# Editing a minibinder against a dual specificity protein phosphatase

The target was a dual specificity protein phosphatase from Clupeocephala.

Target sequence: MSGSSQRQDLVLIKELELILDSSSLELTPVDEVWPNLYIGNVAVAQNRKTLHKLGITHVLNAAHSKQGSIGDQSFYGNTCVYFGIPAEDSDHFDLSQYFKPAADFIHKGLKSKDGKVLVHCIMGVSRSATLVLVYLMLRQRLSLRDALKSVVQKRAIYPNRNFLSLLLKLDERLTFRRRFCPLL

Starting binder sequence: MSKIRLYYLIHQALQKIVDKQREKMRASGAKELTPEQRDIVDKAQAIQTSLLVEGGVTKEQMRLAIKLLRESDDAEKFPEVIEAIEERIAQ

Modelled complex:
């Protein structure tokens, strides 16, 4: 039975892609996907007027460039708290090293007074979507499927298969921990 | 291929074209893009802007993207995205 678990993972990835493909939403620059939590593209993140209108207080940039060309704390000054993650939207990038710090940043932002959090990357469909799903799994205790269904009703997203695999690993670990390791 | 995945691949491929023109400028020691290089970059970035601001592109913009990709220095790297664009245009 253990030898079939790798093939079961591929089946699960395809099931997640069916959920992603079921969306009829058009792609928009920014969407509120959870109360006070937004996914958006780089154009919104660099548009101070839009950020002001939405009341964004915290920006997580999942496409951070060390050169600062896609934003940094100095671009936002005192108007937004900034956290940059230099993630690649690729089939080999290990985004999981950032799951906990990203979820912690989002949680702190949403708990702050009048806090509203934008999580963005270039197009707002893969890297940023993945980190928002992670937040919902870690901090709102949703299963991966429930988090995905919740977000796809609000925004057209498409995390890559590498990220879906990382999300499945996280989901399995959280399911086991919560069921069998209550003292931890 | 989903429409969202195609849009991402178009944006990514066009970014490679933009980056290549700027790399050529730097390698030549120039401080500015040539008019030809600027024209390529402007066209690629206009399509990228449509994807970000309008949430999509027209069929005319998809045809222009194919032209830019086929005429690029790295054209052999883009056959899959070109094919996907062509399939979308045919719908």
């Amino acid at each position: 039975m253990s030898g079939s678990s790798q093939r079961q993972d591929l089946v699960l990835i395809k099931e997640l892609e069916l959920i992603l493909d079921s969306s009829s939403l058009e792609l928009t620059p920014v969407d509120e996907v959870w109360p006070n939590l937004y996914i958006g593209n780089v154009a919104v993140a660099q548009n101070r007027k839009t950020l002001h209108k939405l009341g964004i207080t915290h920006v997580l940039n999942a496409a951070h460039s060390k050169q600062g060309s896609i934003g940094d704390q100095s671009f936002y000054g005192n108007t937004c708290v900034y956290f940059g993650i230099p993630a690649e939207d690729s089939d080999h990038f290990d985004l999981s090293q950032y799951f906990k710090p990203a979820a912690d940043f989002i949680h702190k932002g949403l708990k702050s007074k009048d806090g509203k959090v934008l999580v963005h990357c270039i197009m707002g469909v893969s890297r940023s979507a993945t980190l928002v799903l992670v937040y919902l799994m870690l901090r709102q205790r949703l299963s991966l499927r429930d988090a995905l269904k919740s977000v796809v009703q609000k925004r057209a997203i498409y995390p890559n298969r590498n990220f879906l695999s990382l999300l499945l690993k996280l989901d399995e670990r959280l399911t086991f921990r919560r069921r069998f390791c209550p003292l931890l | 291929m989903s429409k969202i995945r195609l849009y991402y691949l178009i944006h990514q491929a066009l970014q490679k074209i933009v980056d290549k023109q700027r790399e050529k400028m730097r390698a030549s020691g120039a401080k500015e893009l040539t008019p030809e290089q600027r024209d390529i970059v402007d066209k690629a970035q206009a399509i990228q802007t449509s994807l970000l601001v309008e949430g999509g592109v027209t069929k005319e913009q998809m045809r222009l993207a194919i032209k830019l990709l086929r005429e690029s220095d790295d054209a052999e790297k883009f056959p899959e995205v070109i094919e996907a664009i062509e399939e979308r245009i045919a719908q």

All structures and binding changes here came from computational prediction, and none was measured experimentally.

## Design 1

The starting binder, the first parent, received Tyr8 to Gly, Val53 to Trp and Gly55 to Thr. Tyr8, in helix 1, had hydrogen-bonded and packed with target Asp89. Val53 in helix 2 and Gly55 in the following loop had only grazed target Pro29 and Leu27, respectively.

Predicted affinity was far lower, and the edits were dropped. No reliable binding mode emerged. Glycine would remove the side-chain contacts and could loosen the helix, but no edit was isolated.

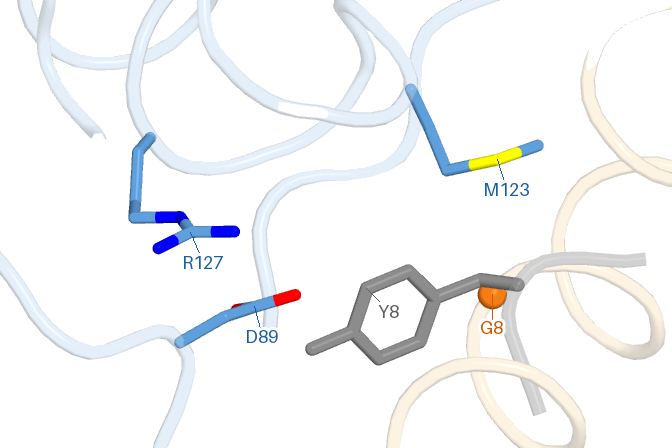
Tyr8 to Gly near target Asp89, Met123 and Arg127, with the old side chain gray, the new residue orange and target residues blue. Only one of the repeated predictions is pictured each time, with dashes for its possible hydrogen bonds; only those that persist from model to model count as bonds in the text.

## Design 2

This design combined Lys3 to Arg, Gln12 to Phe and Leu52 to Asn. In helix 1, Lys3 had formed a salt bridge with target Glu26, and Gln12 had brushed Asp89. Leu52, in helix 2, had rested against target Asn41 and Met123, with a backbone hydrogen bond to Asn41.

Predicted binding was greatly reduced, so the parent stayed. The binder could not be placed with confidence, leaving the cause unclear.

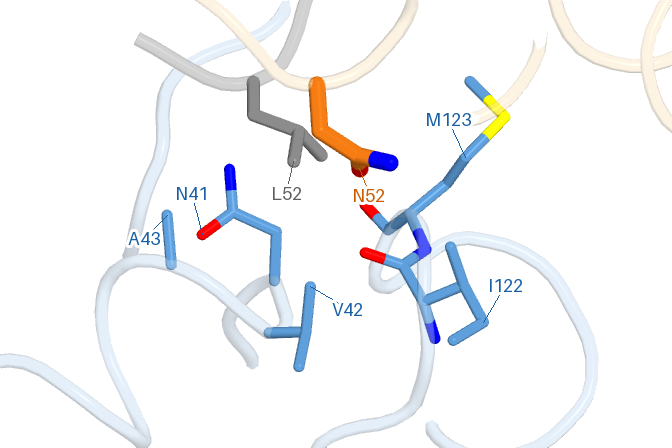
Leu52 to Asn near target Asn41, Ile122 and Met123.

## Design 3

The only edit was Leu9 to Tyr, in helix 1, where leucine had made no consistent target contact.

Predicted binding was essentially unchanged, and the parent was retained. The tyrosine packed against target Tyr158 and hydrogen-bonded to it, while binder His11 reached target Ile122. These extra contacts brought no clear benefit.

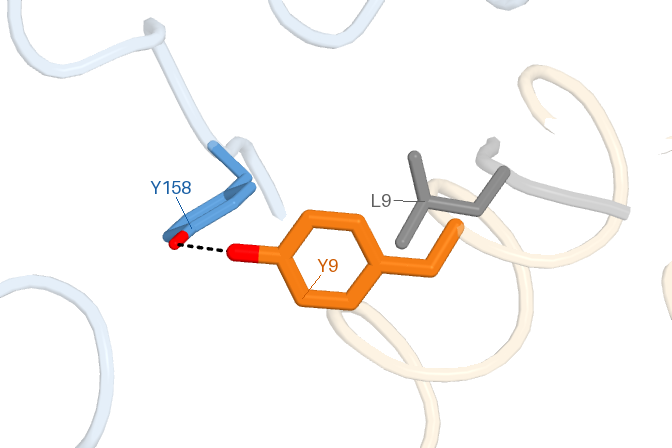
Leu9 to Tyr beside target Tyr158.

## Design 4

Ser2 to Phe altered the binder's N-terminal loop, where serine had lightly touched target Asp21 and Tyr158.

The edit was predicted to destabilize the complex and was discarded. The ring lay against both residues, but covering a carboxylate with a nonpolar group may have cost more than the packing returned.

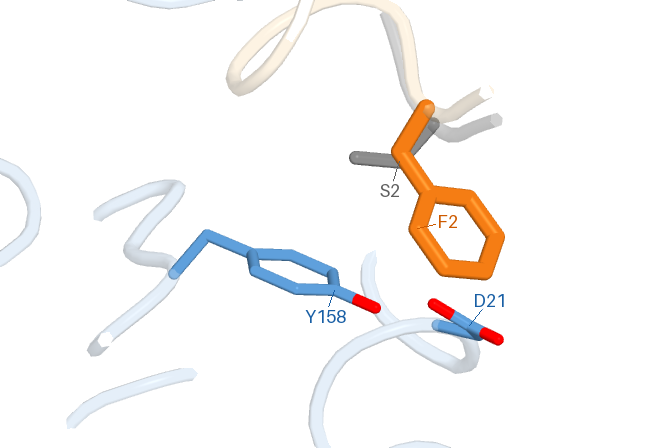
Ser2 to Phe with target Asp21 and Tyr158.

## Design 5

Leu52 to Ser replaced the helix 2 side chain that had leaned on target Asn41 and Met123.

Predicted affinity was lower, so leucine stayed. Serine kept the Asn41 contacts but lost Met123. Although binder Tyr8 and Gln12 gained contacts, the small polar side chain probably left a nonpolar patch poorly covered.

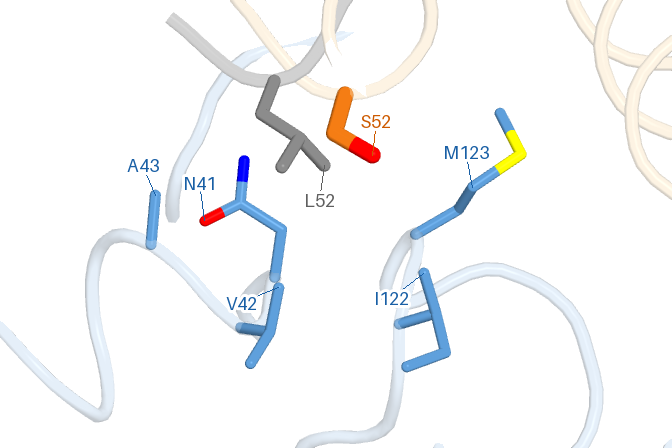
Leu52 to Ser near target Asn41, Ile122 and Met123.

## Design 6

Ser2 to Trp came with His11 to Tyr and Leu51 to Thr. Ser2 had skimmed target Asp21 and Tyr158. His11 in helix 1 had packed against target Met123, which Leu51 in helix 2 only brushed.

Predicted binding was reduced, and the set was rejected. Trp2 found no lasting partner, Tyr11 met target Ile122, and Thr51 met Met123. The binder shifted, losing Lys3's salt bridge to target Glu26 and Tyr8's hydrogen bond to Asp89, which plausibly outweighed the gains.

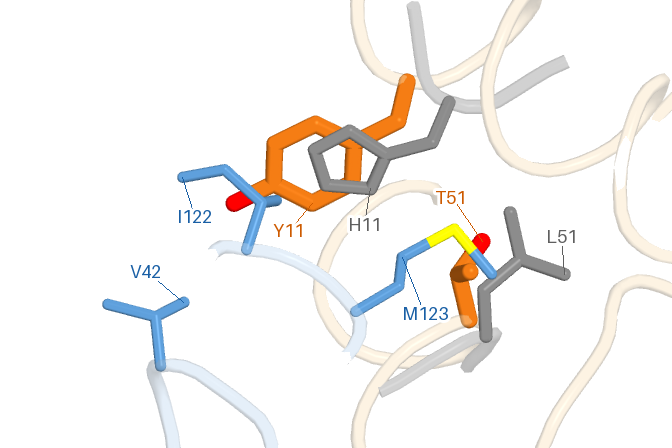
His11 to Tyr and Leu51 to Thr with target Val42, Ile122 and Met123.

## Design 7

The edits were Leu52 to Val, Glu54 to Pro and Asp73 to Glu. Leu52 had contacted target Asn41 and Met123, Glu54 in helix 2 had grazed Leu27, and the binder's loop residue Asp73 had no regular partner.

Together they lowered predicted affinity, and the parent stood. Val52 kept the backbone bond and Met123 packing, Pro54 met target Pro29, and Glu73 stayed unengaged. Proline may have strained the helix, and binder Arg5 now approached the similarly charged target Arg161.

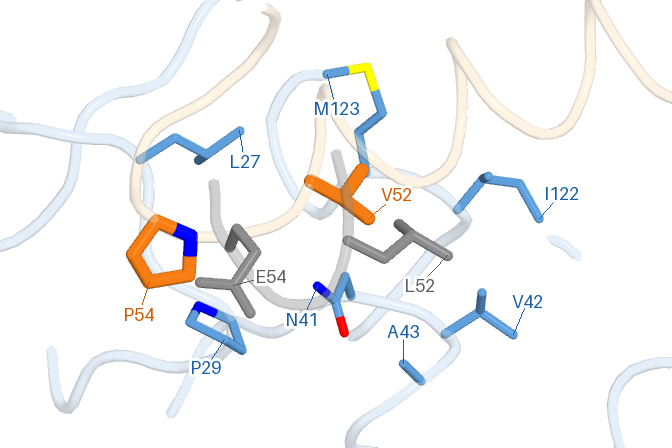
Leu52 to Val and Glu54 to Pro near target Pro29, Asn41 and Met123.

## Design 8

Leu52 to Val was made alone, shortening the side chain that had lain against target Asn41 and Met123.

Predicted binding improved, and this became the parent. Valine kept the Asn41 contacts and exchanged Met123 for target Ile122. Binder Ser2 gained a hydrogen bond to target Asp21, Arg5 a salt bridge to Glu17, and Tyr8 packing with Ser126. A compact but still nonpolar residue apparently let helix 1 settle better, which implicated the accompanying edits in design 7.

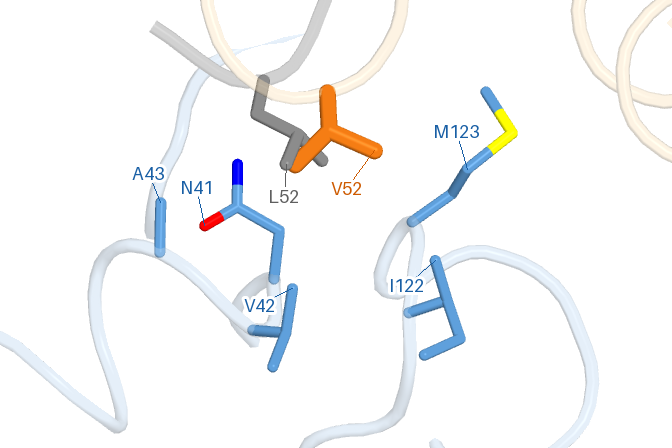
Leu52 to Val with target Asn41, Ile122 and Met123.

## Design 9

Leu51 to Tyr changed a helix 2 residue that had only skirted target Leu27 and Met123.

Predicted affinity fell sharply, and the edit was dropped. Tyrosine packed against both, but binder Ser2 lost its packing with target Asp21, and Arg5 its bridge to Glu17. The added bulk may have levered helix 1 away.

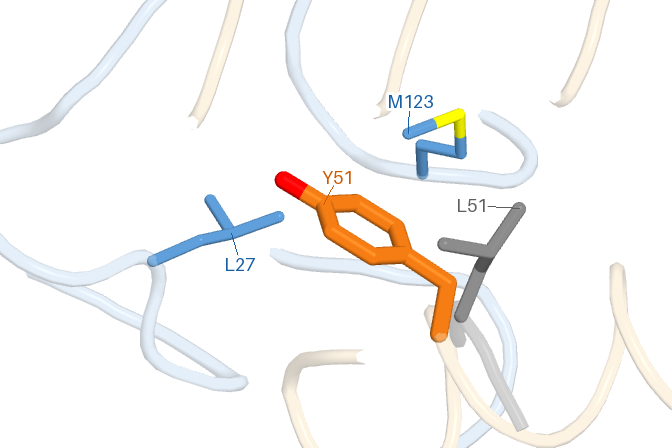
Leu51 to Tyr beside target Leu27 and Met123.

## Design 10

Leu9 to Tyr was joined by Val81 to Leu and Arg88 to Ala, both in helix 4. None of the old residues had consistently touched the target.

The combination was predicted to stabilize the complex and was carried forward whole. Only Tyr9 reached the target, again packing and hydrogen-bonding with Tyr158. Since that edit was neutral in design 3, the gain might reflect its pairing with Val52 or an indirect effect of helix 4.

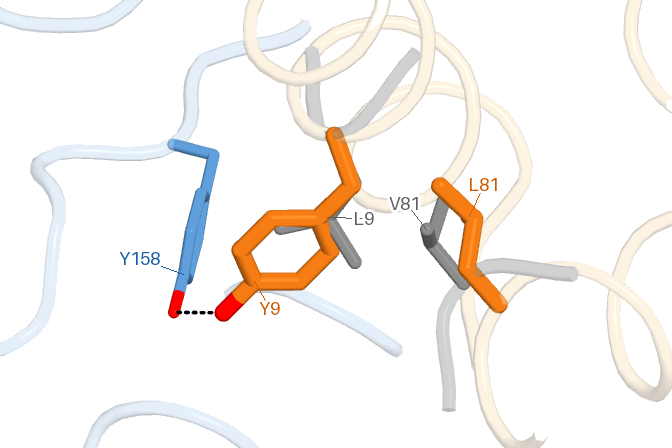
Leu9 to Tyr and Val81 to Leu, with target Tyr158.

## Design 11

Arg5 to Lys was tested in helix 1. Arginine had bridged target Glu17 and Asp21 and packed against Tyr158, though close to the target's positive Arg161.

Predicted binding was reduced, so arginine remained. Lysine held Asp21 and Tyr158 but lost Glu17, and binder Ser2 and Tyr8 also lost hydrogen bonds. Arginine's broad guanidinium group likely spanned the acids better than a single amine.

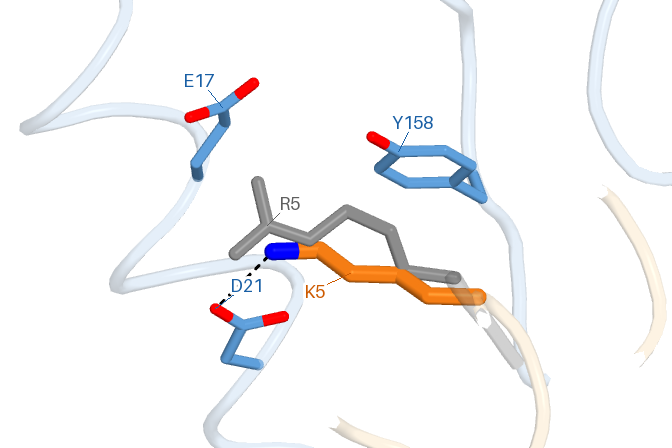
Arg5 to Lys among target Glu17, Asp21 and Tyr158.

## Design 12

This design carried Ile4 to Val, Gly55 to Asn and Arg63 to Glu. Ile4, in helix 1, had nestled against target Leu27, Val125, Ala156 and Ile157. Gly55 had grazed Leu27, and Arg63 in helix 3 had no steady partner.

Predicted affinity was higher, making this the new parent. Val4 gave up only Leu27, while Asn55 covered target Leu27, Thr28 and Pro29 and hydrogen-bonded to Asn41. Glu63 remained unengaged. The loop's new packing plausibly helped, but the edits were not separated.

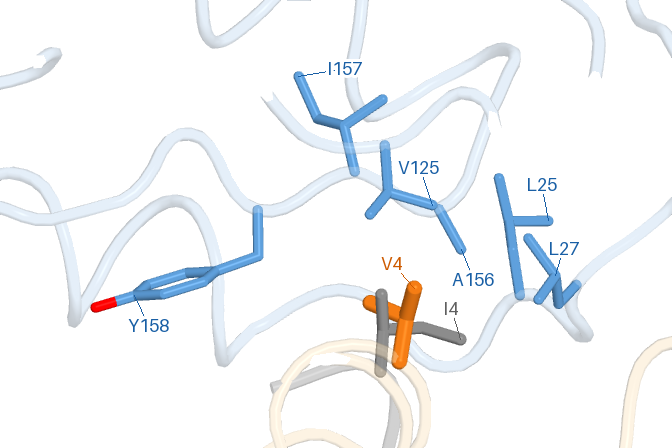
Ile4 to Val near target Leu27, Val125, Ala156 and Ile157.

## Design 13

Arg5 to Val was combined with Leu51 to Phe and Val52 to Leu. Arg5 had engaged target Glu17, Asp21 and Tyr158, Leu51 had brushed Leu27 and Met123, and Val52 had contacted Asn41 and Ile122.

The edits were predicted to destabilize the complex severely and were discarded. Val5 kept only Tyr158, Phe51 made no stable contact, and Leu52 swapped Ile122 for Met123. Binder Ser2 also let go of Asp21, so losing the acidic patch probably contributed.

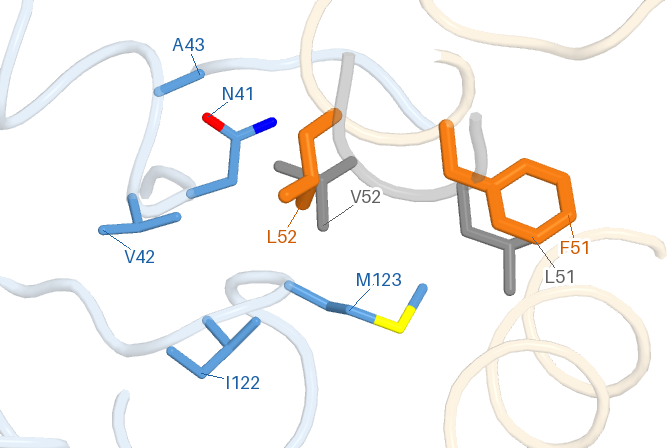
Val52 to Leu and Leu51 to Phe near target Asn41, Ile122 and Met123.

## Design 14

Tyr8 to His replaced a ring that had hydrogen-bonded to target Asp89 and Asn160 and packed against them, Val125, Ser126 and Tyr158.

Predicted affinity was lower, and tyrosine stayed. Histidine kept the Asp89 bond and added one to the Tyr158 backbone, but lost the Asn160 bond and some packing. The smaller ring seemed to fill the site less well.

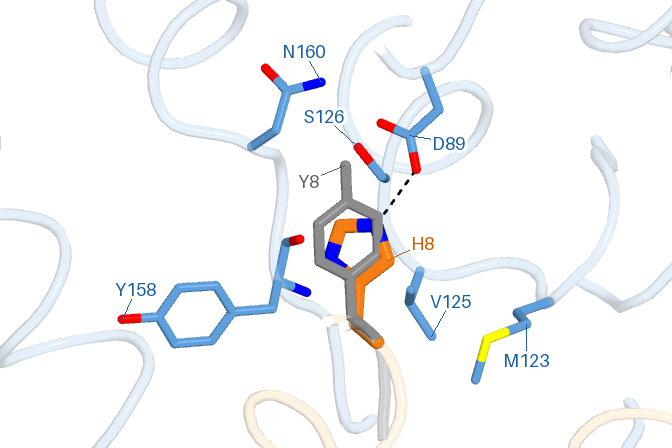
Tyr8 to His among target Asp89, Tyr158 and Asn160.

## Design 15

Tyr8 to Val replaced the same ring, the hydrogen-bonding partner of target Asp89 and Asn160.

Predicted binding was much reduced, leaving the parent in place. Valine touched target Met123, Val125 and Tyr158, and binder Ser2 lost Asp21. Lacking both a ring and a polar group probably explained why valine fared worse than histidine.

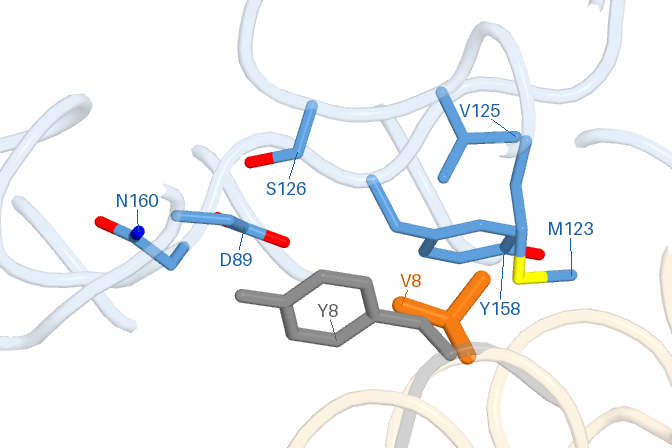
Tyr8 to Val with target Asp89, Val125 and Asn160.

## Design 16

Asn55 to Leu changed the loop residue that had lain across target Leu27, Thr28 and Pro29 and hydrogen-bonded to Asn41.

Predicted affinity was about the same, and asparagine was kept. Leucine preserved the packing without the hydrogen bond, suggesting that the bond was dispensable.

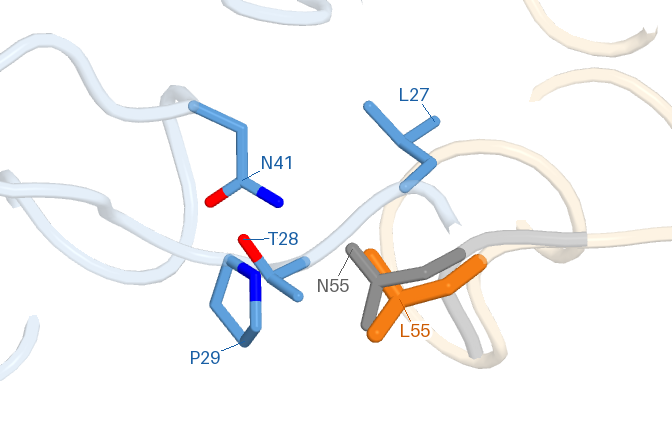
Asn55 to Leu beside target Leu27, Thr28, Pro29 and Asn41.

## Design 17

The edits were Tyr7 to Ile, Val52 to Phe and Asn55 to Trp. Tyr7, in helix 1, had skimmed target Leu27 and Met123. Val52 had contacted target Asn41 and Ile122, and Asn55 had met Asn41 and Leu27 through Pro29.

Predicted affinity dropped steeply, and none was adopted. There was no trustworthy bound arrangement to inspect, so crowding by the large rings was only a guess.

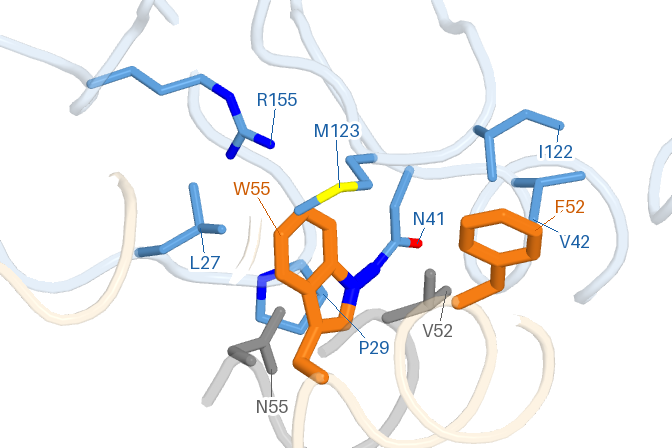
Val52 to Phe and Asn55 to Trp near target Leu27, Pro29, Asn41 and Ile122.

## Design 18

Met1 to Thr accompanied Tyr8 to Lys and Tyr9 to Leu. The terminal Met1 had grazed target Asp21, Tyr8 had bonded to Asp89 and Asn160, and Tyr9 to Tyr158.

Predicted binding was reduced, so the parent stood. Thr1 formed a backbone hydrogen bond with target Leu20 and touched Ser23 and Ser24. Lys8 held only target Val125 and Tyr158, and Leu9 had no lasting contact. The gains apparently did not repay the loss of the tyrosines.

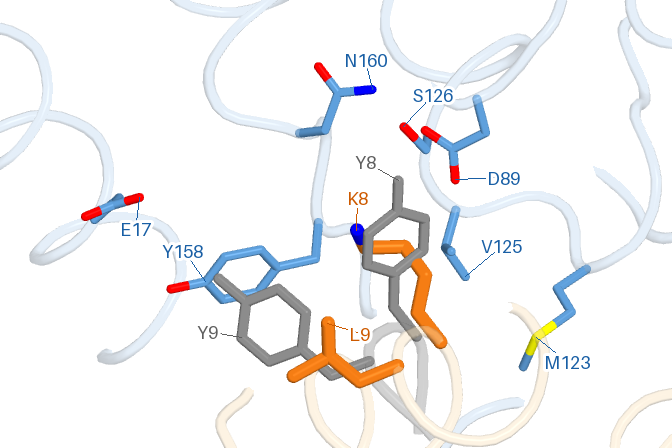
Tyr8 to Lys and Tyr9 to Leu with target Asp89, Tyr158 and Asn160.

## What the predictions favored

Design 12 was the best overall, with far higher predicted affinity than the start. It carried Ile4 to Val, Leu9 to Tyr, Leu52 to Val, Gly55 to Asn, Arg63 to Glu, Val81 to Leu and Arg88 to Ala.

Final binder sequence: MSKVRLYYYIHQALQKIVDKQREKMRASGAKELTPEQRDIVDKAQAIQTSLVVENGVTKEQMELAIKLLRESDDAEKFPELIEAIEEAIAQ

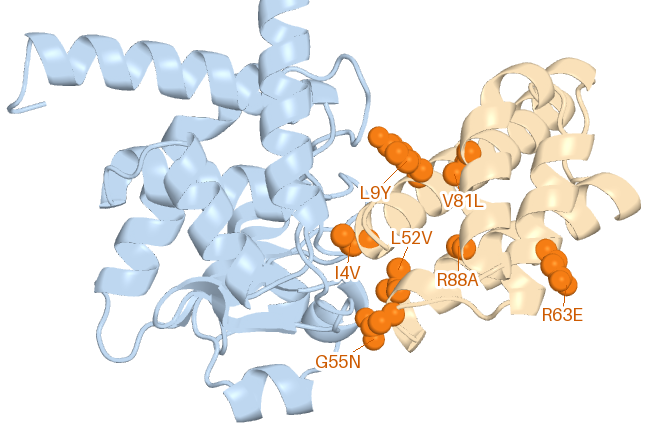
The final complex, with the target pale blue, the binder pale orange and side chains that differ from the start as orange spheres.

Helix 1 carried most of the modelled interface. The predictions favored tyrosine at binder position 8, bonding to target Asp89 and Asn160, and arginine at 5, spanning target Glu17 and Asp21. Around these sat a small polar Ser2 at target Asp21, a positive Lys3 at Glu26, and a nonpolar Val4 against Val125, Ala156 and Ile157. Tyr9 reached target Tyr158, though its own benefit was unproven.

Further along the binder, the predictions favored a compact hydrophobic residue at 52, against target Asn41 and Ile122, and accepted either asparagine or leucine at 55, over target Leu27 through Pro29. They disfavored aromatic bulk at 2 and 51, serine at 52, and every tested replacement of Arg5 or Tyr8. Added local packing was a poor trade when the binder's N-terminal end lost its hold on the target's acidic patch.